# Mutating a minibinder against the DDHD2 WWE domain

The target is the WWE domain of human triacylglycerol hydrolase DDHD2.

Target sequence: DMDAGSLYEPVSPHWFYCKIIDSKETWIPFNSEDSQQLEEAYSSGKGCNGRVVPTDGGRYDVHLGERMRYAVYWDELASEVRR

Starting binder sequence: MTREEREDKEDLAFLQEGQRRLLAIARPYAAEQGFSESQKRAVSRIIAPILLKLLAVRRAKREAAQQ

Predicted complex (target, then binder):
Amino acid sequence: DMDAGSLYEPVSPHWFYCKIIDSKETWIPFNSEDSQQLEEAYSSGKGCNGRVVPTDGGRYDVHLGERMRYAVYWDELASEVRR
Amino acid sequence: MTREEREDKEDLAFLQEGQRRLLAIARPYAAEQGFSESQKRAVSRIIAPILLKLLAVRRAKREAAQQ
């Protein structure tokens, strides 16, 4: 058994953002607190357009839409966000 | 690559290009004024909704053209 909890059971929802590392798209997990905050915001509203969730202590803002979810930064290009 | 995947990549590229253009204008002003990290974040919070509205308009035009 490679990974006792993940191969054959649903993984708890967790949120990721995408960065290009070594010329490849790499999906990086948000920390647990940020992921919980994102999950709460996502779950709280149908068609959650315009919800903004501050992450990383407020350094990065995640903008939630029904299909379009993006983390927006001052210091680097915006990233896709997915669940 | 599916059509949906292609459109998602195009949408991200559109957002990133707009961000790059707007921040290229904003960053020199922020540097001249010595903005703190919280002030930079406040500016980003203004810029991001603008870009997202532009993206929403772009997506709506694409959808209309498909009908």

All binder–target structures here are computed models, and the binding outcomes drawn from them are predictions, not measurements.

## E4Y, K9H and K40V

In binder helix 1, Glu4 and Lys9 form salt bridges with target Arg67 and Glu25, respectively, while Lys40 in helix 2 rests against target Trp74. What happens with E4Y, K9H and K40V?

The modelled interface deteriorates, and the starting design remains the current lead. The mutant has no reliable placement on the target. Losing complementary charges may contribute, but no single mutation can be blamed.

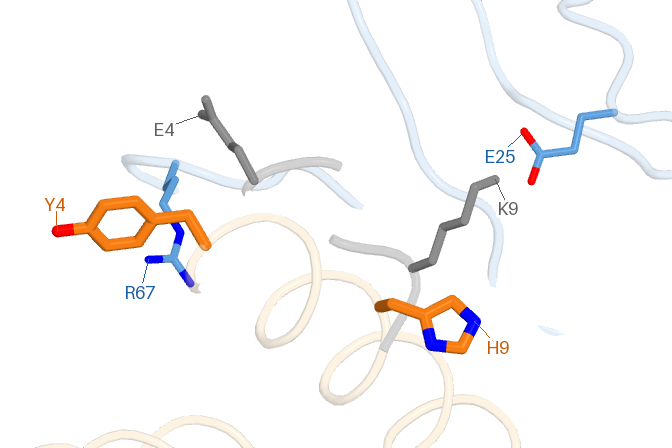
E4Y and K9H near target Glu25 and Arg67, with old side chains gray, new ones orange and target residues blue. Each close-up shows one of several predicted models, with close polar atoms joined by dashes; some don't hold up in repeat predictions, and the text doesn't count them.

## P49N

Binder Pro49 sits within helix 2, against target His63. How does P49N fare?

It is predicted to strengthen binding, and this mutant becomes the current lead. Asn49 only grazes His63, so its own contacts do not explain the gain. Removing proline may let the helix settle differently: binder Leu12, Arg20 and Ser44 now meet target Ala78, Leu77 and Trp74, respectively, although binder Glu4 loses its salt bridge.

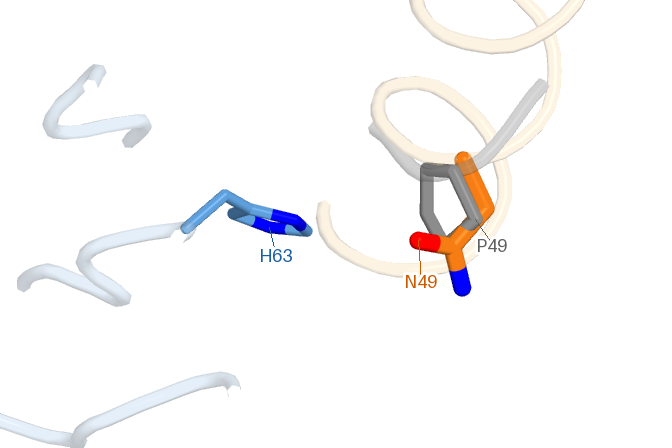
P49N beside target His63.

## R45K

Arg45, in binder helix 2, makes a salt bridge with target Asp61. What does the charge-preserving R45K do?

Expected affinity is about the same, so the current lead keeps arginine. Lys45 lies against Asp61 without the salt bridge, while binder Glu4 regains its pairing with target Arg67. The bridge at position 45 may be dispensable, or the changes may offset each other.

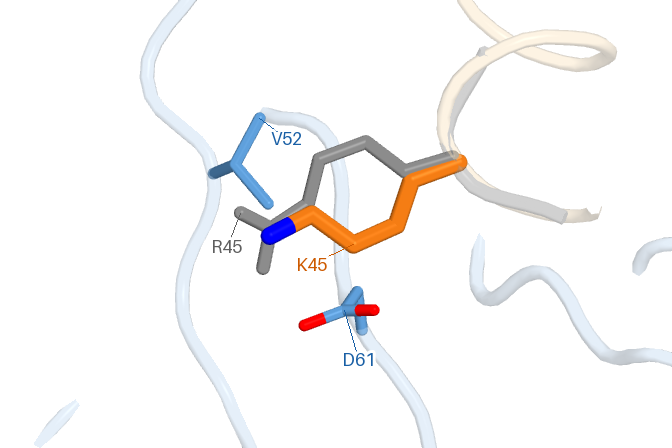
R45K with target Val52 and Asp61.

## D8R, S44N and N49Q

Binder Asp8, in helix 1, pairs with target Arg67 and touches Met68. In helix 2, Ser44 contacts target Trp74 and Asn49 brushes target His63. What follows from D8R, S44N and N49Q?

The modelled interface improves greatly, and all three mutations enter the current lead. Arg8 switches partners, forming salt bridges with target Glu25 and Glu80. Asn44 keeps the Trp74 contact and hydrogen-bonds to the backbone of target Val72, while Gln49 only skims target Val52 and His63. A long positive side chain plausibly suits the two glutamates, and an amide reaches farther than serine, but their contributions are not separated.

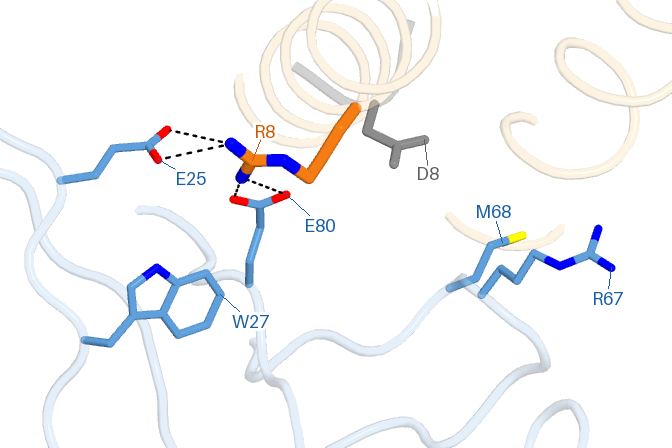
D8R among target Glu25, Trp27, Arg67, Met68 and Glu80.

## R45I

Binder Arg45 still pairs with target Asp61. What if R45I replaces the charge with a branched hydrocarbon?

Predicted binding hardly changes, and the mutation is not kept. Ile45 fits against target Val52, Asp61 and His63, but binder Gln19 and Asn44 lose hydrogen bonds to the target backbone. Broader packing seems to balance the lost polar interactions.

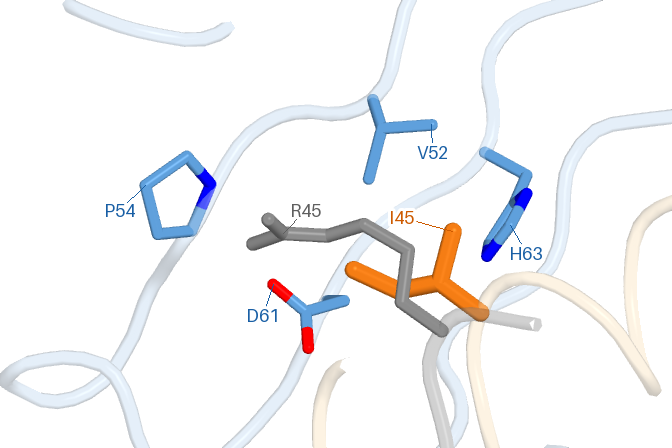
R45I with target Val52, Pro54, Asp61 and His63.

## A26D, K40I, V43F and L55Y

Binder Ala26 in helix 1 and Lys40 and Val43 in helix 2 all touch target Trp74. Farther along helix 2, Leu55 meets target Met68 and Tyr70. How does the complex respond to A26D, K40I, V43F and L55Y?

The set is expected to reduce affinity sharply and is dropped. No dependable bound arrangement emerges. A carboxylate and a bulky ring may disrupt the space around Trp74, though the other two mutations could also be responsible.

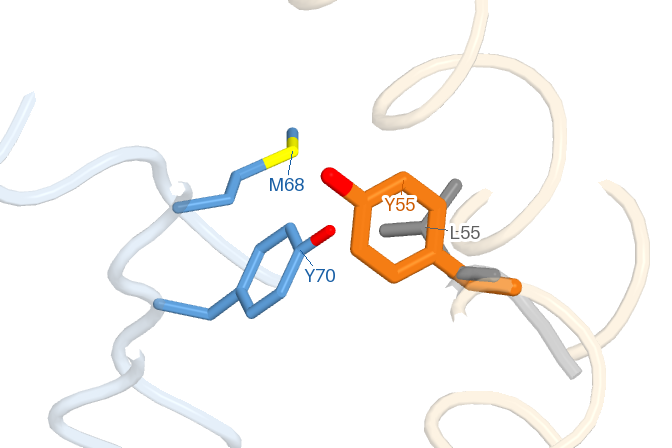
L55Y beside target Met68 and Tyr70.

## L15V

Leu15, in binder helix 1, spans target Tyr70 and Ala78. What is the effect of shortening it with L15V?

The mutation is predicted to weaken binding, so leucine stays. Val15 retains Tyr70 but no longer reaches Ala78, and binder Arg8 loses its salt bridge with target Glu80. Leucine's extra length probably fills this nonpolar spot more completely in the current lead.

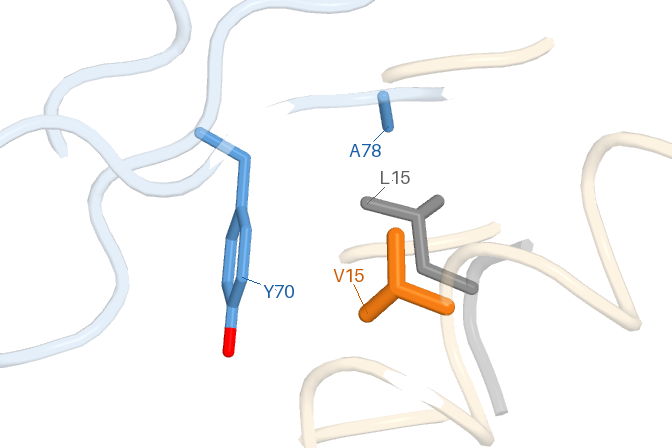
L15V with target Tyr70 and Ala78.

## L15V, R21E, R45I and R59I

Binder Leu15 touches target Tyr70 and Ala78, and Arg45 pairs with target Asp61. Arg21 in helix 1 has no stable partner on the target, while Arg59 in helix 2 contacts target Arg67 and Met68 and hydrogen-bonds to the Arg67 backbone. What do L15V, R21E, R45I and R59I do together?

The modelled interface deteriorates, leaving the current lead in place. Ile45 again covers target Val52, Asp61 and His63, and Glu21 stays unengaged. Val15 keeps only Tyr70, and Ile59 keeps only its packing against Arg67. Those losses may outweigh the added packing at position 45.

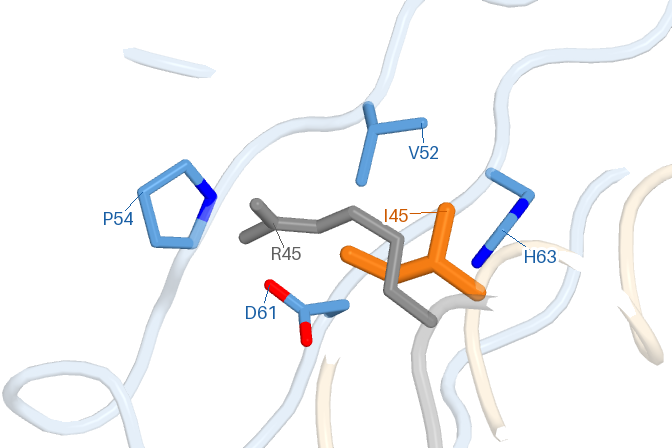
R45I near target Val52, Pro54, Asp61 and His63.

## R6E, R8D and N44S

Binder Arg6, in helix 1, makes no lasting target contact. Arg8 bridges to target Glu25 and Glu80, and Asn44 bonds to the target Val72 backbone while touching Trp74. What comes of combining R6E with the reversions R8D and N44S?

This combination is expected to reduce affinity and is set aside. Asp8 returns to target Arg67, Ser44 bonds to the backbone of target Tyr73 instead, and Glu6 finds no partner. The result supports the value of Arg8, Asn44 or both, although an effect of R6E cannot be excluded.

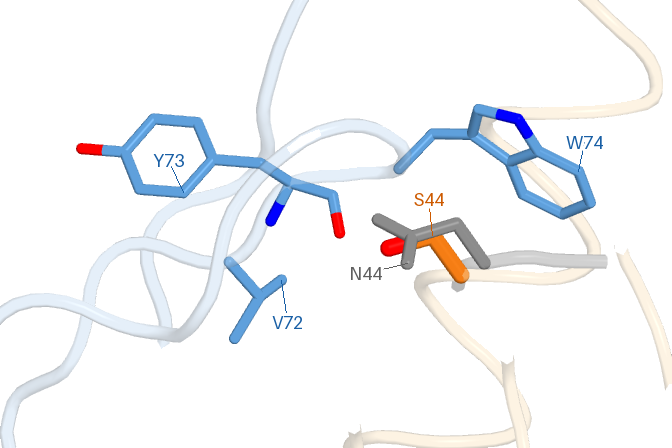
N44S with target Val72, Tyr73 and Trp74.

## D11A, A26W and R45V

In binder helix 1, Asp11 lightly touches target Tyr70 and Ala26 sits against target Trp74. Binder Arg45 pairs with target Asp61. Where do D11A, A26W and R45V take the design?

They are predicted to weaken binding greatly, and none is kept. Despite its size, Trp26 scarcely meets Trp74. Ala11 grazes target Met68 and Tyr70, and Val45 contacts target Val52 and Asp61. Since position 45 tolerates lysine and isoleucine, a poor fit of tryptophan at 26 is a reasonable but unproven explanation.

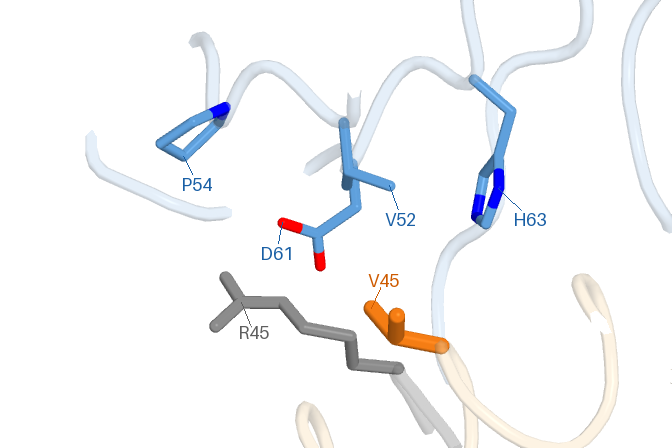
R45V with target Val52, Pro54, Asp61 and His63.

## N44S, A48M and Q49P

Along binder helix 2, Asn44 engages target Val72 and Trp74, Ala48 lies against target His63 and Val72, and Gln49 skims target Val52 and His63. What results from N44S, A48M and Q49P?

The modelled interface deteriorates, so the current lead stands. Ser44 loses the backbone hydrogen bond and the Trp74 contact, Met48 packs against Val72 alone, and Pro49 hardly reaches His63. Restoring proline may undo the earlier benefit of removing it, so this mutant says little about methionine itself.

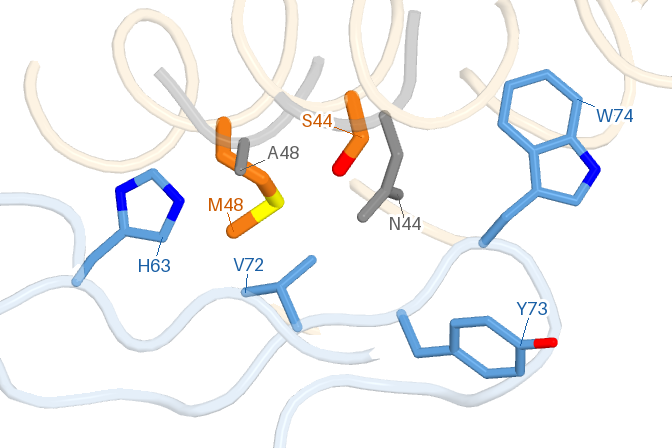
A48M and N44S with target His63, Val72, Tyr73 and Trp74.

## R21E

Binder Arg21 has no persistent contact with the target. Does reversing its charge with R21E matter?

Expected affinity stays roughly level, and arginine is retained. Glu21 is likewise unengaged, which probably explains the tolerance, even though some contacts shift elsewhere.

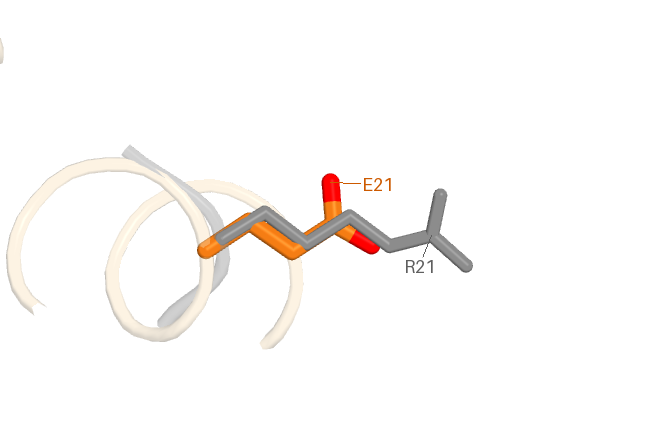
R21E, with no target residue close enough to be drawn.

## L15I, R20G and L52F

In binder helix 1, Leu15 contacts target Tyr70 and Ala78, and Arg20 brushes target Leu77. Leu52 in helix 2 nestles among target His63, Met68 and Tyr70. How do L15I, R20G and L52F perform?

Together they are predicted to weaken binding and are not carried forward. Ile15 only grazes Ala78, Gly20 has no stable contact, and Phe52 exchanges Tyr70 for target Gly50. The loss of packing on Tyr70 from both helices is a plausible cause, and glycine may also loosen helix 1.

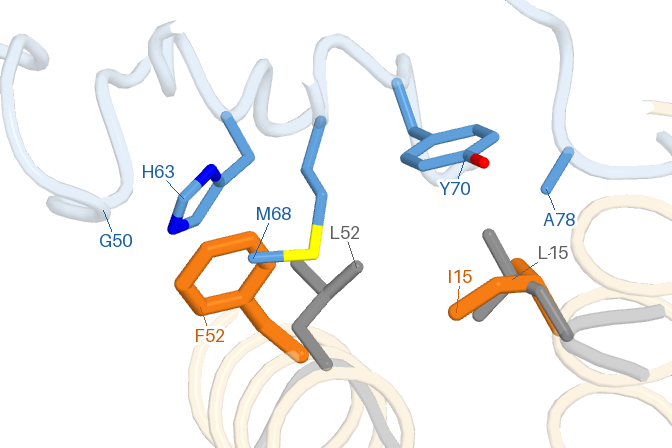
L52F and L15I with target Gly50, His63, Met68, Tyr70 and Ala78.

## Q16I, R20L, R41Q and N44F

Binder Gln16 in helix 1 and Arg41 and Asn44 in helix 2 hydrogen-bond to the target backbone at Ala78, Gly58 and Val72, respectively. Gln16 also touches target Leu77, which binder Arg20 just reaches. What happens under Q16I, R20L, R41Q and N44F?

The modelled interface deteriorates severely, and the current lead is unchanged. The mutant cannot be positioned with confidence. Isoleucine and phenylalanine side chains cannot replace the amides' hydrogen bonds, which may be part of the reason.

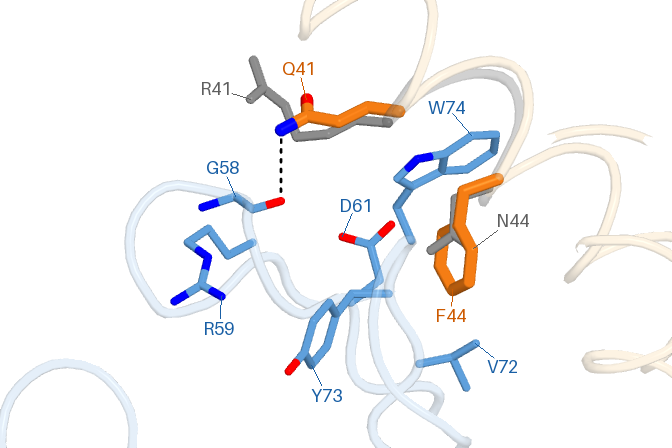
N44F and R41Q with target Gly58, Arg59, Asp61, Val72, Tyr73 and Trp74.

## L15V, R45I, A48M and R59I

Binder Leu15 meets target Tyr70 and Ala78. Along helix 2, Arg45 pairs with target Asp61, Ala48 touches target His63 and Val72, and Arg59 contacts target Arg67 and Met68. What do L15V, R45I, A48M and R59I produce?

They are expected to enhance affinity, and the mutant becomes the current lead. Met48 reaches across target His63, Tyr70 and Val72, beside Ile45 on target Val52, Asp61 and His63. Val15 holds Tyr70, Ile59 rests on Met68, and binder Gln49 gains a hydrogen bond to His63. This continuous packing apparently outweighs the hydrogen bonds to the target backbone that binder Gln19 and Asn44 give up.

The earlier mutant sharing L15V, R45I and R59I carried the roughly neutral R21E in place of A48M and fared worse, which points to Met48 as the useful difference. Its benefit probably depends on its neighbours, since alongside Ser44 and Pro49 it reached only Val72.

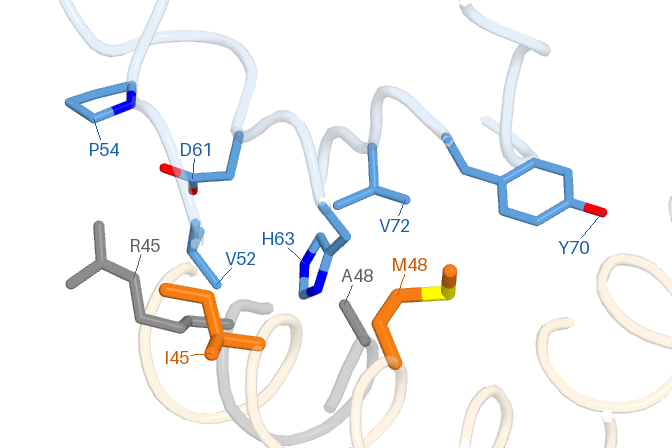
R45I and A48M with target Val52, Pro54, Asp61, His63, Tyr70 and Val72.

## What the predictions favor

The best design overall carries D8R, L15V, S44N, R45I, A48M, P49Q and R59I. Its interface is modelled with confidence, and its predicted binding is far better than that of the starting design.

Final binder sequence: MTREERERKEDLAFVQEGQRRLLAIARPYAAEQGFSESQKRAVNIIIMQILLKLLAVRIAKREAAQQ

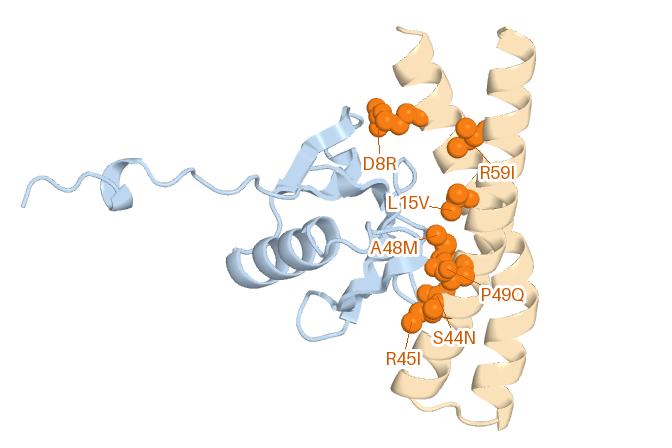
The final complex, with the target pale blue, the binder pale orange and side chains that differ from the start as orange spheres.

The predictions favor flexible or branched nonpolar side chains over target Val52, His63, Met68, Tyr70 and Val72, supplied by binder Leu12, Val15, Ile45, Met48, Leu52, Leu55 and Ile59. These work as a set: alone, R45I is neutral and L15V is unfavorable. Target Trp74 is enclosed by binder Leu23, Arg27, Ala30, Lys40, Val43 and Asn44.

Around this packing, the models favor a positive Arg8 facing target Glu25 and Glu80, and Arg41 pairing with target Asp61. They also favor amides, with binder Gln16 and Gln19 bonding to the target Ala78 backbone and Gln49 to target His63.

The predictions argue against proline at binder position 49. Less certainly, because these mutations came in groups, they disfavor added bulk or negative charge around target Trp74, aromatic replacements for binder Leu52 and Leu55, and nonpolar replacements for the binder's amides at 16 and 44.